Target, a thioredoxin-like fold domain-containing protein from Candidatus Saccharibacteria: MRAVVIYKERSDHAREVDDYMRDYTRQTGKRLEVIDPDSRDGADFCRVYDVVEYPTILALSDDGQVLKQWRGRPLPVIGQVGYYG

Starting binder, a nanobody (VHH): DVQLVESGGGLVQAGGSLRLSCAASGFTFSRSAMYWGRQAPGKGREWVSGITPGNKITAYASSVKGRFTISRDNAKNTLYLQMNNLKPEDTALYYCARMEFRFRSGRLRLLYHWGQGTQVTVSS

The site centered on a target helix that carried the nonpolar and aromatic side chains of Phe45, Val48 and Tyr49 next to the acidic Asp41 and Asp44. It extended onto the target's strands at Arg2, Val4 and Glu33 to Ile35, and onto loops at Asp50 and Asp63 to Val66. Residues are numbered sequentially along each chain, not by an antibody scheme.

The starting nanobody covered much of this surface with CDR3. Its Met99, Phe101, Leu108, Leu110 and Tyr112 lay along the helix, while Phe103 and Gly106 reached the strands. CDR2 met the end of the helix and the target's loops, framework Trp47 rested against target Arg47, and Arg31 of CDR1 met target Asp63. All structures and binding outcomes here were computed, not measured. Each variant was compared with the baseline, the best design up to that point.

Arg107→Gly, in CDR3, left the nanobody about as likely to bind as the starting design, by the model. The arginine had only grazed target Val34, and the glycine made no lasting contact. Binder Phe101 also lost touch with target Leu60 and Gly64, at no evident cost. The long, charged side chain at 107 appeared to contribute little in this setting, and the baseline stayed as it was.

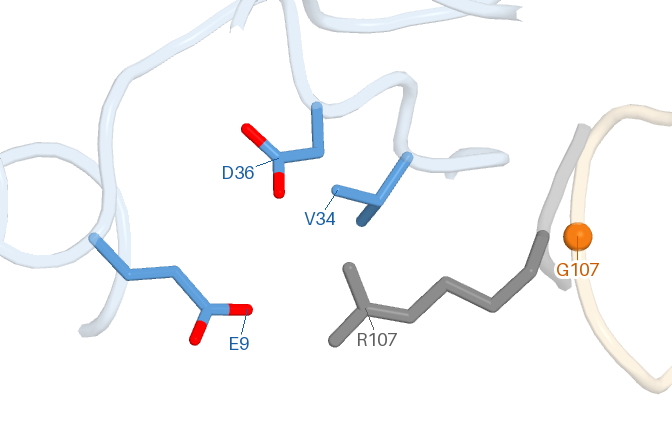
Arg107→Gly, with the old side chain in gray, the new residue in orange and target Glu9, Val34 and Asp36 in blue. In every panel, a dashed line is a polar contact in that particular model; the description keeps to bonds found in a majority of the models.

Phe103→Gln, also in CDR3, made predicted binding less likely. The phenyl ring had spread across target Arg2, Val4, Glu33 and Ile35, whereas glutamine reached only Glu33. Elsewhere, binder Phe101 parted from target Leu60, and binder Leu108 from target Asp41. A flexible, polar amide was probably a poor cover for the valine and isoleucine on these strands. Phe103 was retained.

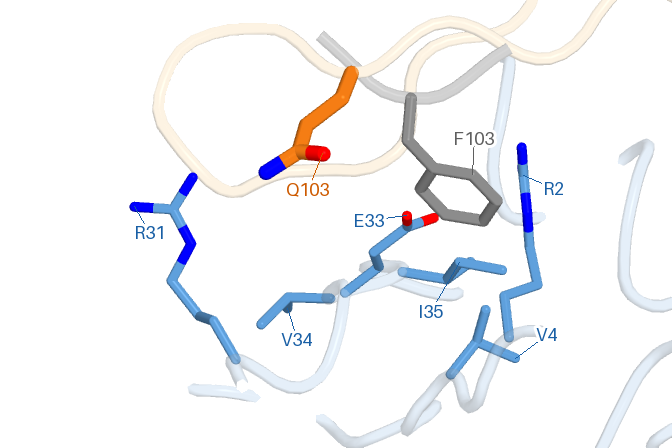
Phe103→Gln among target Arg2, Val4, Arg31, Glu33, Val34 and Ile35.

With Arg31→Lys in the binder's CDR1, the modelled likelihood of binding was essentially unchanged. Lysine lay against target Asp63 as arginine had, and also formed a salt bridge with it. Both side chains are positive, and an ion pair on a surface loop often gains little over contact with water, which may explain the tie. The mutation was not carried forward.

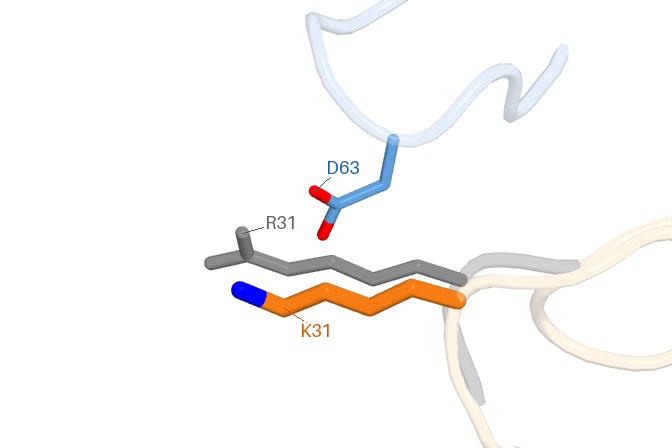
Binder Arg31→Lys beside target Asp63.

The CDR2 variant Ala59→Arg was less likely to bind, according to the model. Alanine had sat against target Asp50. Arginine kept that contact, added a salt bridge to the same residue, touched target Val48 and donated a hydrogen bond to the backbone of target Arg47. Binder Phe101 lost target Leu60 and Gly64, but that had been harmless with Arg107→Gly, so the contacts did not explain the decline. Confining a large charged group and stripping away its water may have cost more than the new bonds returned. Alanine stayed.

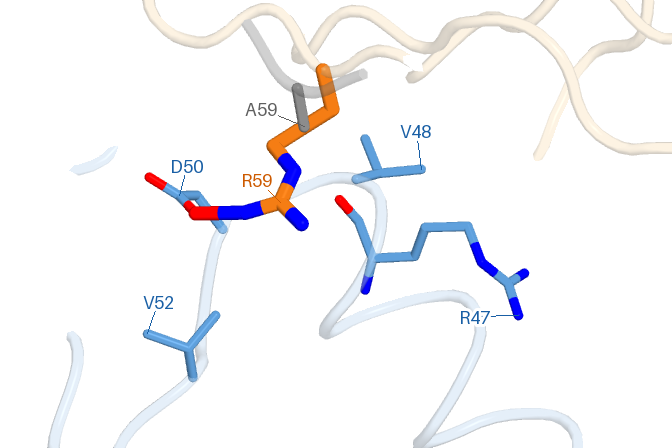
Ala59→Arg with target Arg47, Val48, Asp50 and Val52.

Arg107→Ile made the design neither more nor less likely to bind in the prediction. The arginine's glancing contact with target Val34 disappeared, and isoleucine found no stable partner. Since glycine and a branched hydrophobic residue had given the same result, this position seemed fairly indifferent to its side chain. The baseline kept arginine.

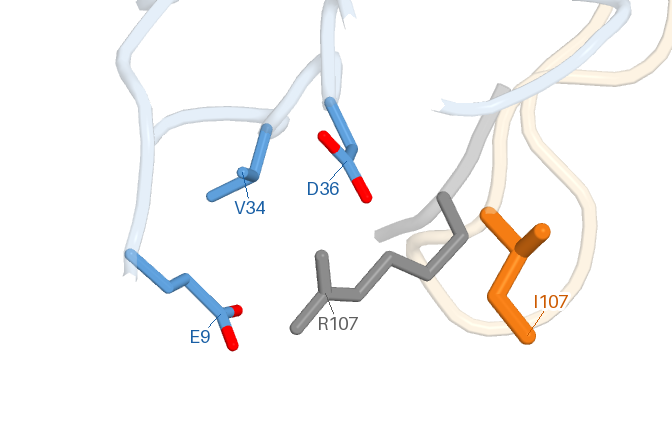
Arg107→Ile near target Glu9, Val34 and Asp36.

For Lys56→Val in CDR2, the model gave about the same chance of binding as for the baseline. Lysine had brushed target Val66, and the shorter valine did not engage the target consistently. Neither the charge nor the reach of this lysine seemed to matter much at the edge of the site, and the mutation was set aside.

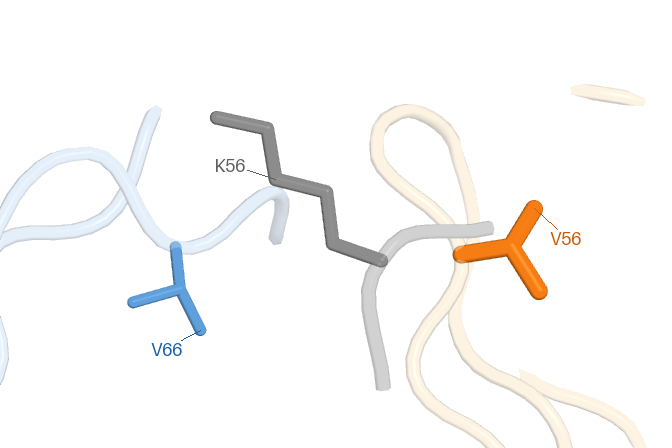
Lys56→Val next to target Val66.

Gly106→Ala, in CDR3, had no clear effect on how likely the nanobody was to bind, by the model. Glycine had made a main-chain hydrogen bond with the backbone of target Val34, and alanine preserved it. Such a bond needs no particular side chain, provided the loop can still approach the strand, and there was apparently room for a methyl group. Glycine remained in the baseline.

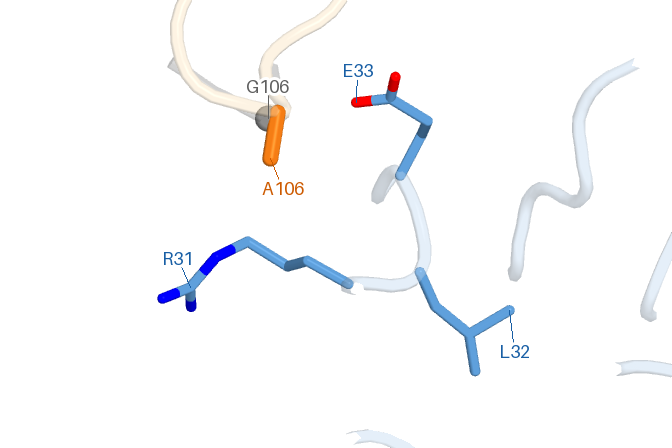
Gly106→Ala alongside target Arg31, Leu32 and Glu33.

Leu108→Asn lowered the computed likelihood of binding. This CDR3 leucine had spanned strand and helix, lying against target Ile35, Asp41 and Phe45. Asparagine gave up those contacts, instead touching target Glu33 and hydrogen bonding to the backbone of Val34. Its neighbors in the binder shifted as well: Phe103 lost target Ile35, Phe101 exchanged target Leu60 and Gly64 for Ile35, and Tyr112 gained a hydrogen bond to target Asp41. The likely reading was that new polar bonds could not replace a nonpolar side chain between Ile35 and Phe45. Leucine was kept.

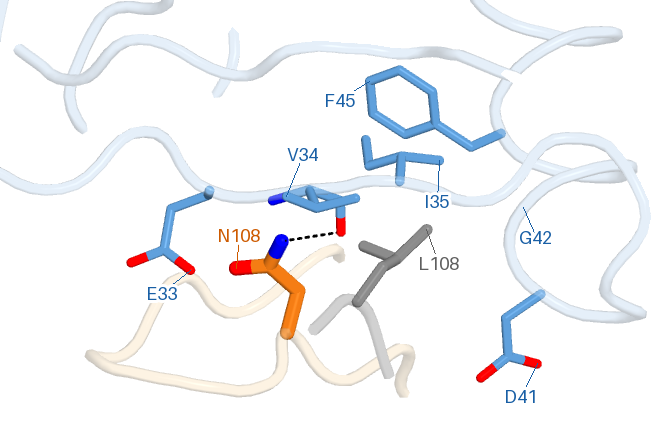
Leu108→Asn with target Glu33, Val34, Ile35, Asp41, Gly42 and Phe45.

The model rated Met99→Tyr, near the beginning of CDR3, about as likely to bind as the baseline. Methionine had rested on target Val48, and tyrosine covered both Val48 and Asp44. Binder Pro53 picked up target Asp63 and binder Tyr112 bonded to target Asp41, while binder Phe101 lost target Gly64. The position evidently had space for an aromatic ring, but the wider contact brought no net advantage, so methionine stayed.

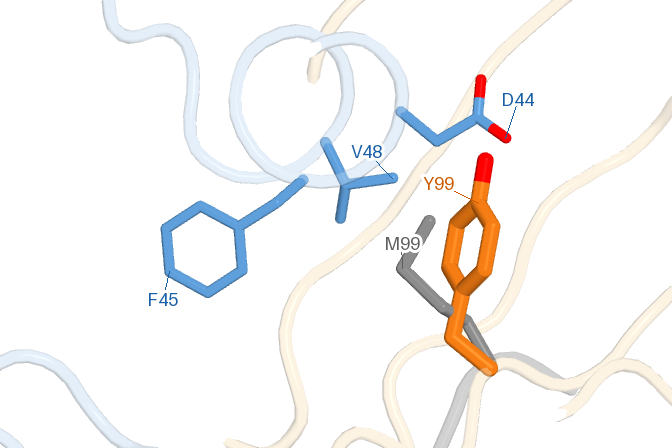
Met99→Tyr against target Asp44, Phe45 and Val48.

Leu110→Ile, in CDR3, made the nanobody more likely to bind, by the model. Leucine had touched target Asp41 and Asp44, with a hydrogen bond from its backbone to Asp41. Isoleucine kept both interactions with Asp41 but no longer reached Asp44, and binder Phe101 lost target Leu60 and Gly64. These losses did not account for the gain. Isoleucine branches closer to the main chain and favors an extended backbone, so it may have steadied this stretch against the helix. Phe101 had now lost the same partners in better, worse and unchanged variants, which suggested that they were not decisive. This variant became the baseline.

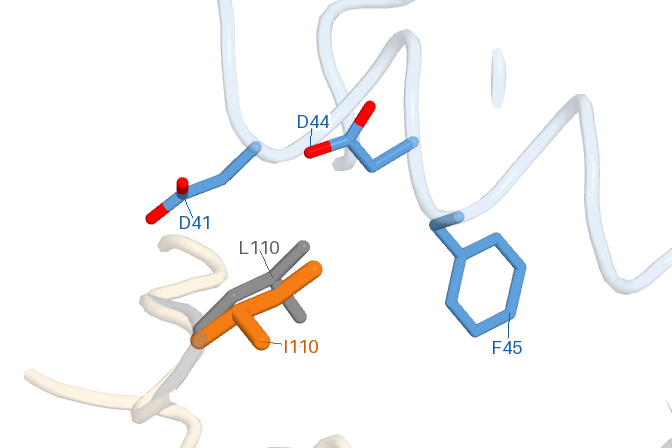
Leu110→Ile beside target Asp41, Asp44 and Phe45.

Adding Asn55→Gly in CDR2 to that baseline raised the predicted likelihood of binding. Neither residue had a persistent contact with the target, although binder Pro53 now met target Asp63 and binder Tyr112 gained a hydrogen bond to target Asp41. Both contacts had also appeared with Met99→Tyr without benefit, so they were unlikely to be the whole cause. Glycine can adopt backbone angles that strain other residues, and it may have relaxed the CDR2 turn. The mutation was carried forward with Ile110.

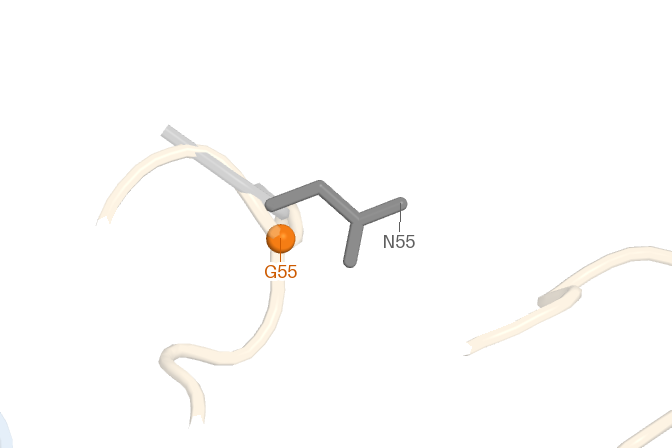
Asn55→Gly in the binder, with no target residue near enough to be drawn.

Phe103→Tyr left the modelled chance of binding level with that of the new baseline. The tyrosine ring still covered target Arg2, Val4 and Glu33, though not Ile35, and binder Leu108 slipped off target Asp41. Set beside the glutamine result, this suggested that the position needed a broad ring across the strands and could tolerate an added hydroxyl. Phenylalanine was retained.

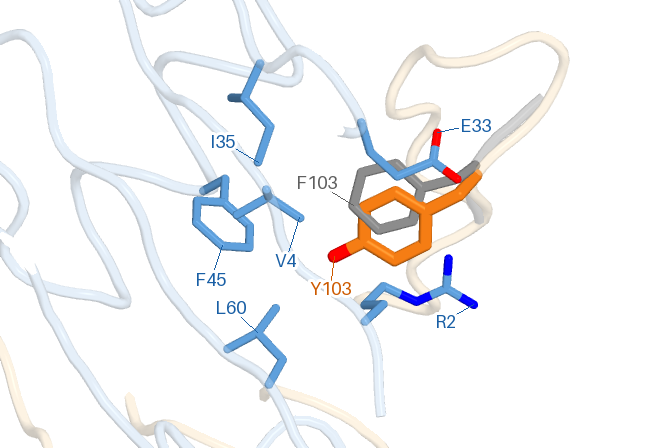
Phe103→Tyr among target Arg2, Val4, Glu33, Ile35, Phe45 and Leu60.

With Gly106→Ile, the design was predicted to be less likely to bind. The backbone hydrogen bond to target Val34 was lost, leaving only faint contact with target Arg31 and Val34, and binder Leu108 no longer met target Asp41. Alanine had preserved the bond on the earlier baseline, so glycine itself did not seem essential. More probably, the bulky, branched side chain kept the loop from lying close to the strand. The baseline kept glycine.

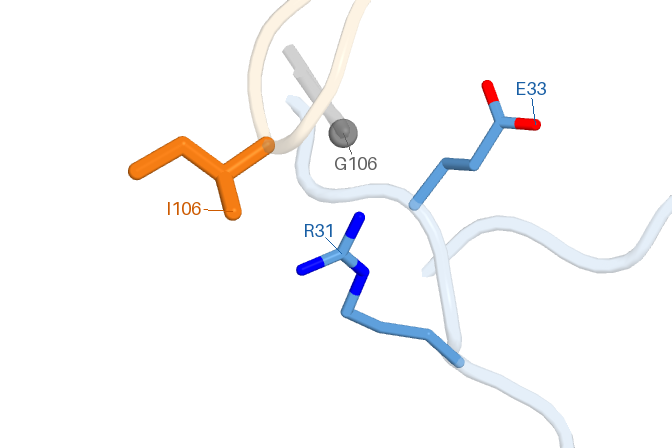
Gly106→Ile near target Arg31 and Glu33.

The CDR3 variant Arg104→Pro came out more likely to bind in the model. Neither arginine nor proline held a contact with the target, and no other contacts changed, so the interface offered no direct explanation. Position 104 lay between binder Phe103 and Gly106, both of which engaged the target's strands. Proline restricts the backbone and may have favored the bound shape of this segment, although removal of the positive charge could also have contributed. Pro104 joined Gly55 and Ile110 in the baseline.

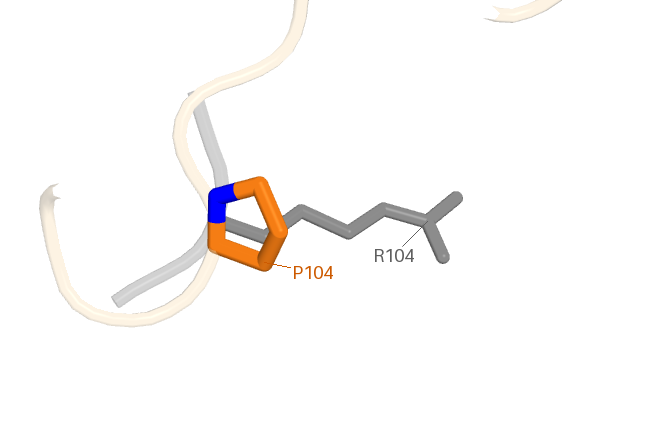
Arg104→Pro in the binder, with no target residue within drawing range.

Ile110→Lys made binding far less likely, by the model. Lysine kept the backbone hydrogen bond and side-chain contact with target Asp41, and it reached target Asp44 to form a salt bridge. Binder Phe101 also gained contact with Asp44, while binder Tyr112 lost its hydrogen bond to Asp41. Although a positive charge looked well matched to these aspartates, both nonpolar residues tried here had done better. Lysine may have paid heavily for partial burial against the helix and disturbed the bonding around Tyr112. Isoleucine stayed.

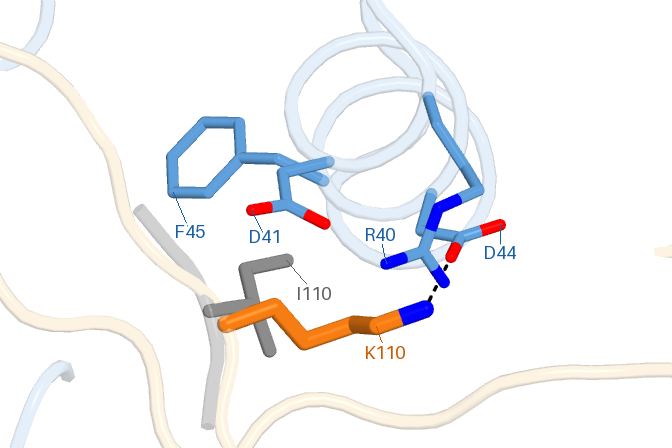
Ile110→Lys with target Arg40, Asp41, Asp44 and Phe45.

After Ser105→Thr in CDR3, the computed likelihood of binding was much the same. Serine had made only a fleeting contact with target Arg31, and threonine had no regular partner. Exchanging one small hydroxyl-bearing residue for another at the rim seemed to matter little, and the mutation was not adopted.

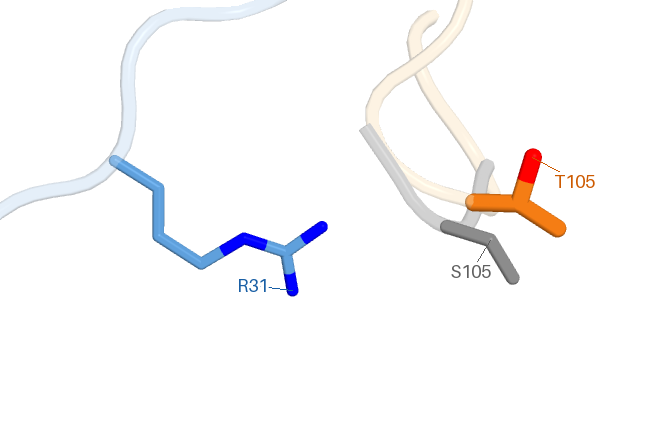
Ser105→Thr beside target Arg31.

The best design overall carried Asn55→Gly + Arg104→Pro + Leu110→Ile. By the model, it was far more likely to bind than the starting nanobody, and its interface was predicted with confidence. In that complex, binder Leu108 joined Gly106 in backbone hydrogen bonding to target Val34, and binder Arg31 and Arg107 formed salt bridges with target Asp63 and Glu9, respectively.

Final binder: DVQLVESGGGLVQAGGSLRLSCAASGFTFSRSAMYWGRQAPGKGREWVSGITPGGKITAYASSVKGRFTISRDNAKNTLYLQMNNLKPEDTALYYCARMEFRFPSGRLRILYHWGQGTQVTVSS

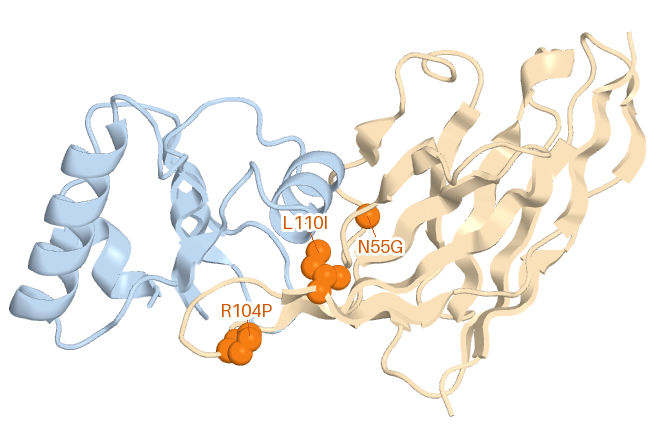
The whole final complex, with the target in pale blue, the binder in pale orange and the side chains that differ from the start as orange spheres.

For this target, the predictions favored a CDR3 that laid nonpolar side chains over the helix and strands while keeping its backbone close to target Val34. That meant an aromatic ring at binder position 103, leucine at 108 between target Ile35 and Phe45, isoleucine at 110 against target Asp41, and glycine or alanine at 106. The rest of the helix was covered by binder Phe101 on Phe45 and Tyr49, methionine or tyrosine at 99 on Val48, and Tyr112 bonding to Asp41 and Asp44, with support from binder Trp47, Thr52 and Ile57. Of that group, only position 99 was varied. Glycine at 55 and proline at 104 were favored without touching the target, probably through loop shape, while the substitutions tried at binder positions 31, 56, 105 and 107 made little difference.

The predictions disfavored polar amides at 103 and 108, a bulky branched residue at 106, arginine at 59 and, most strongly, lysine at 110. The site's aspartates invited charge pairing, but no mutation that introduced a salt bridge to one of them improved predicted binding. The better designs kept the nonpolar cover and the backbone hydrogen bonds intact.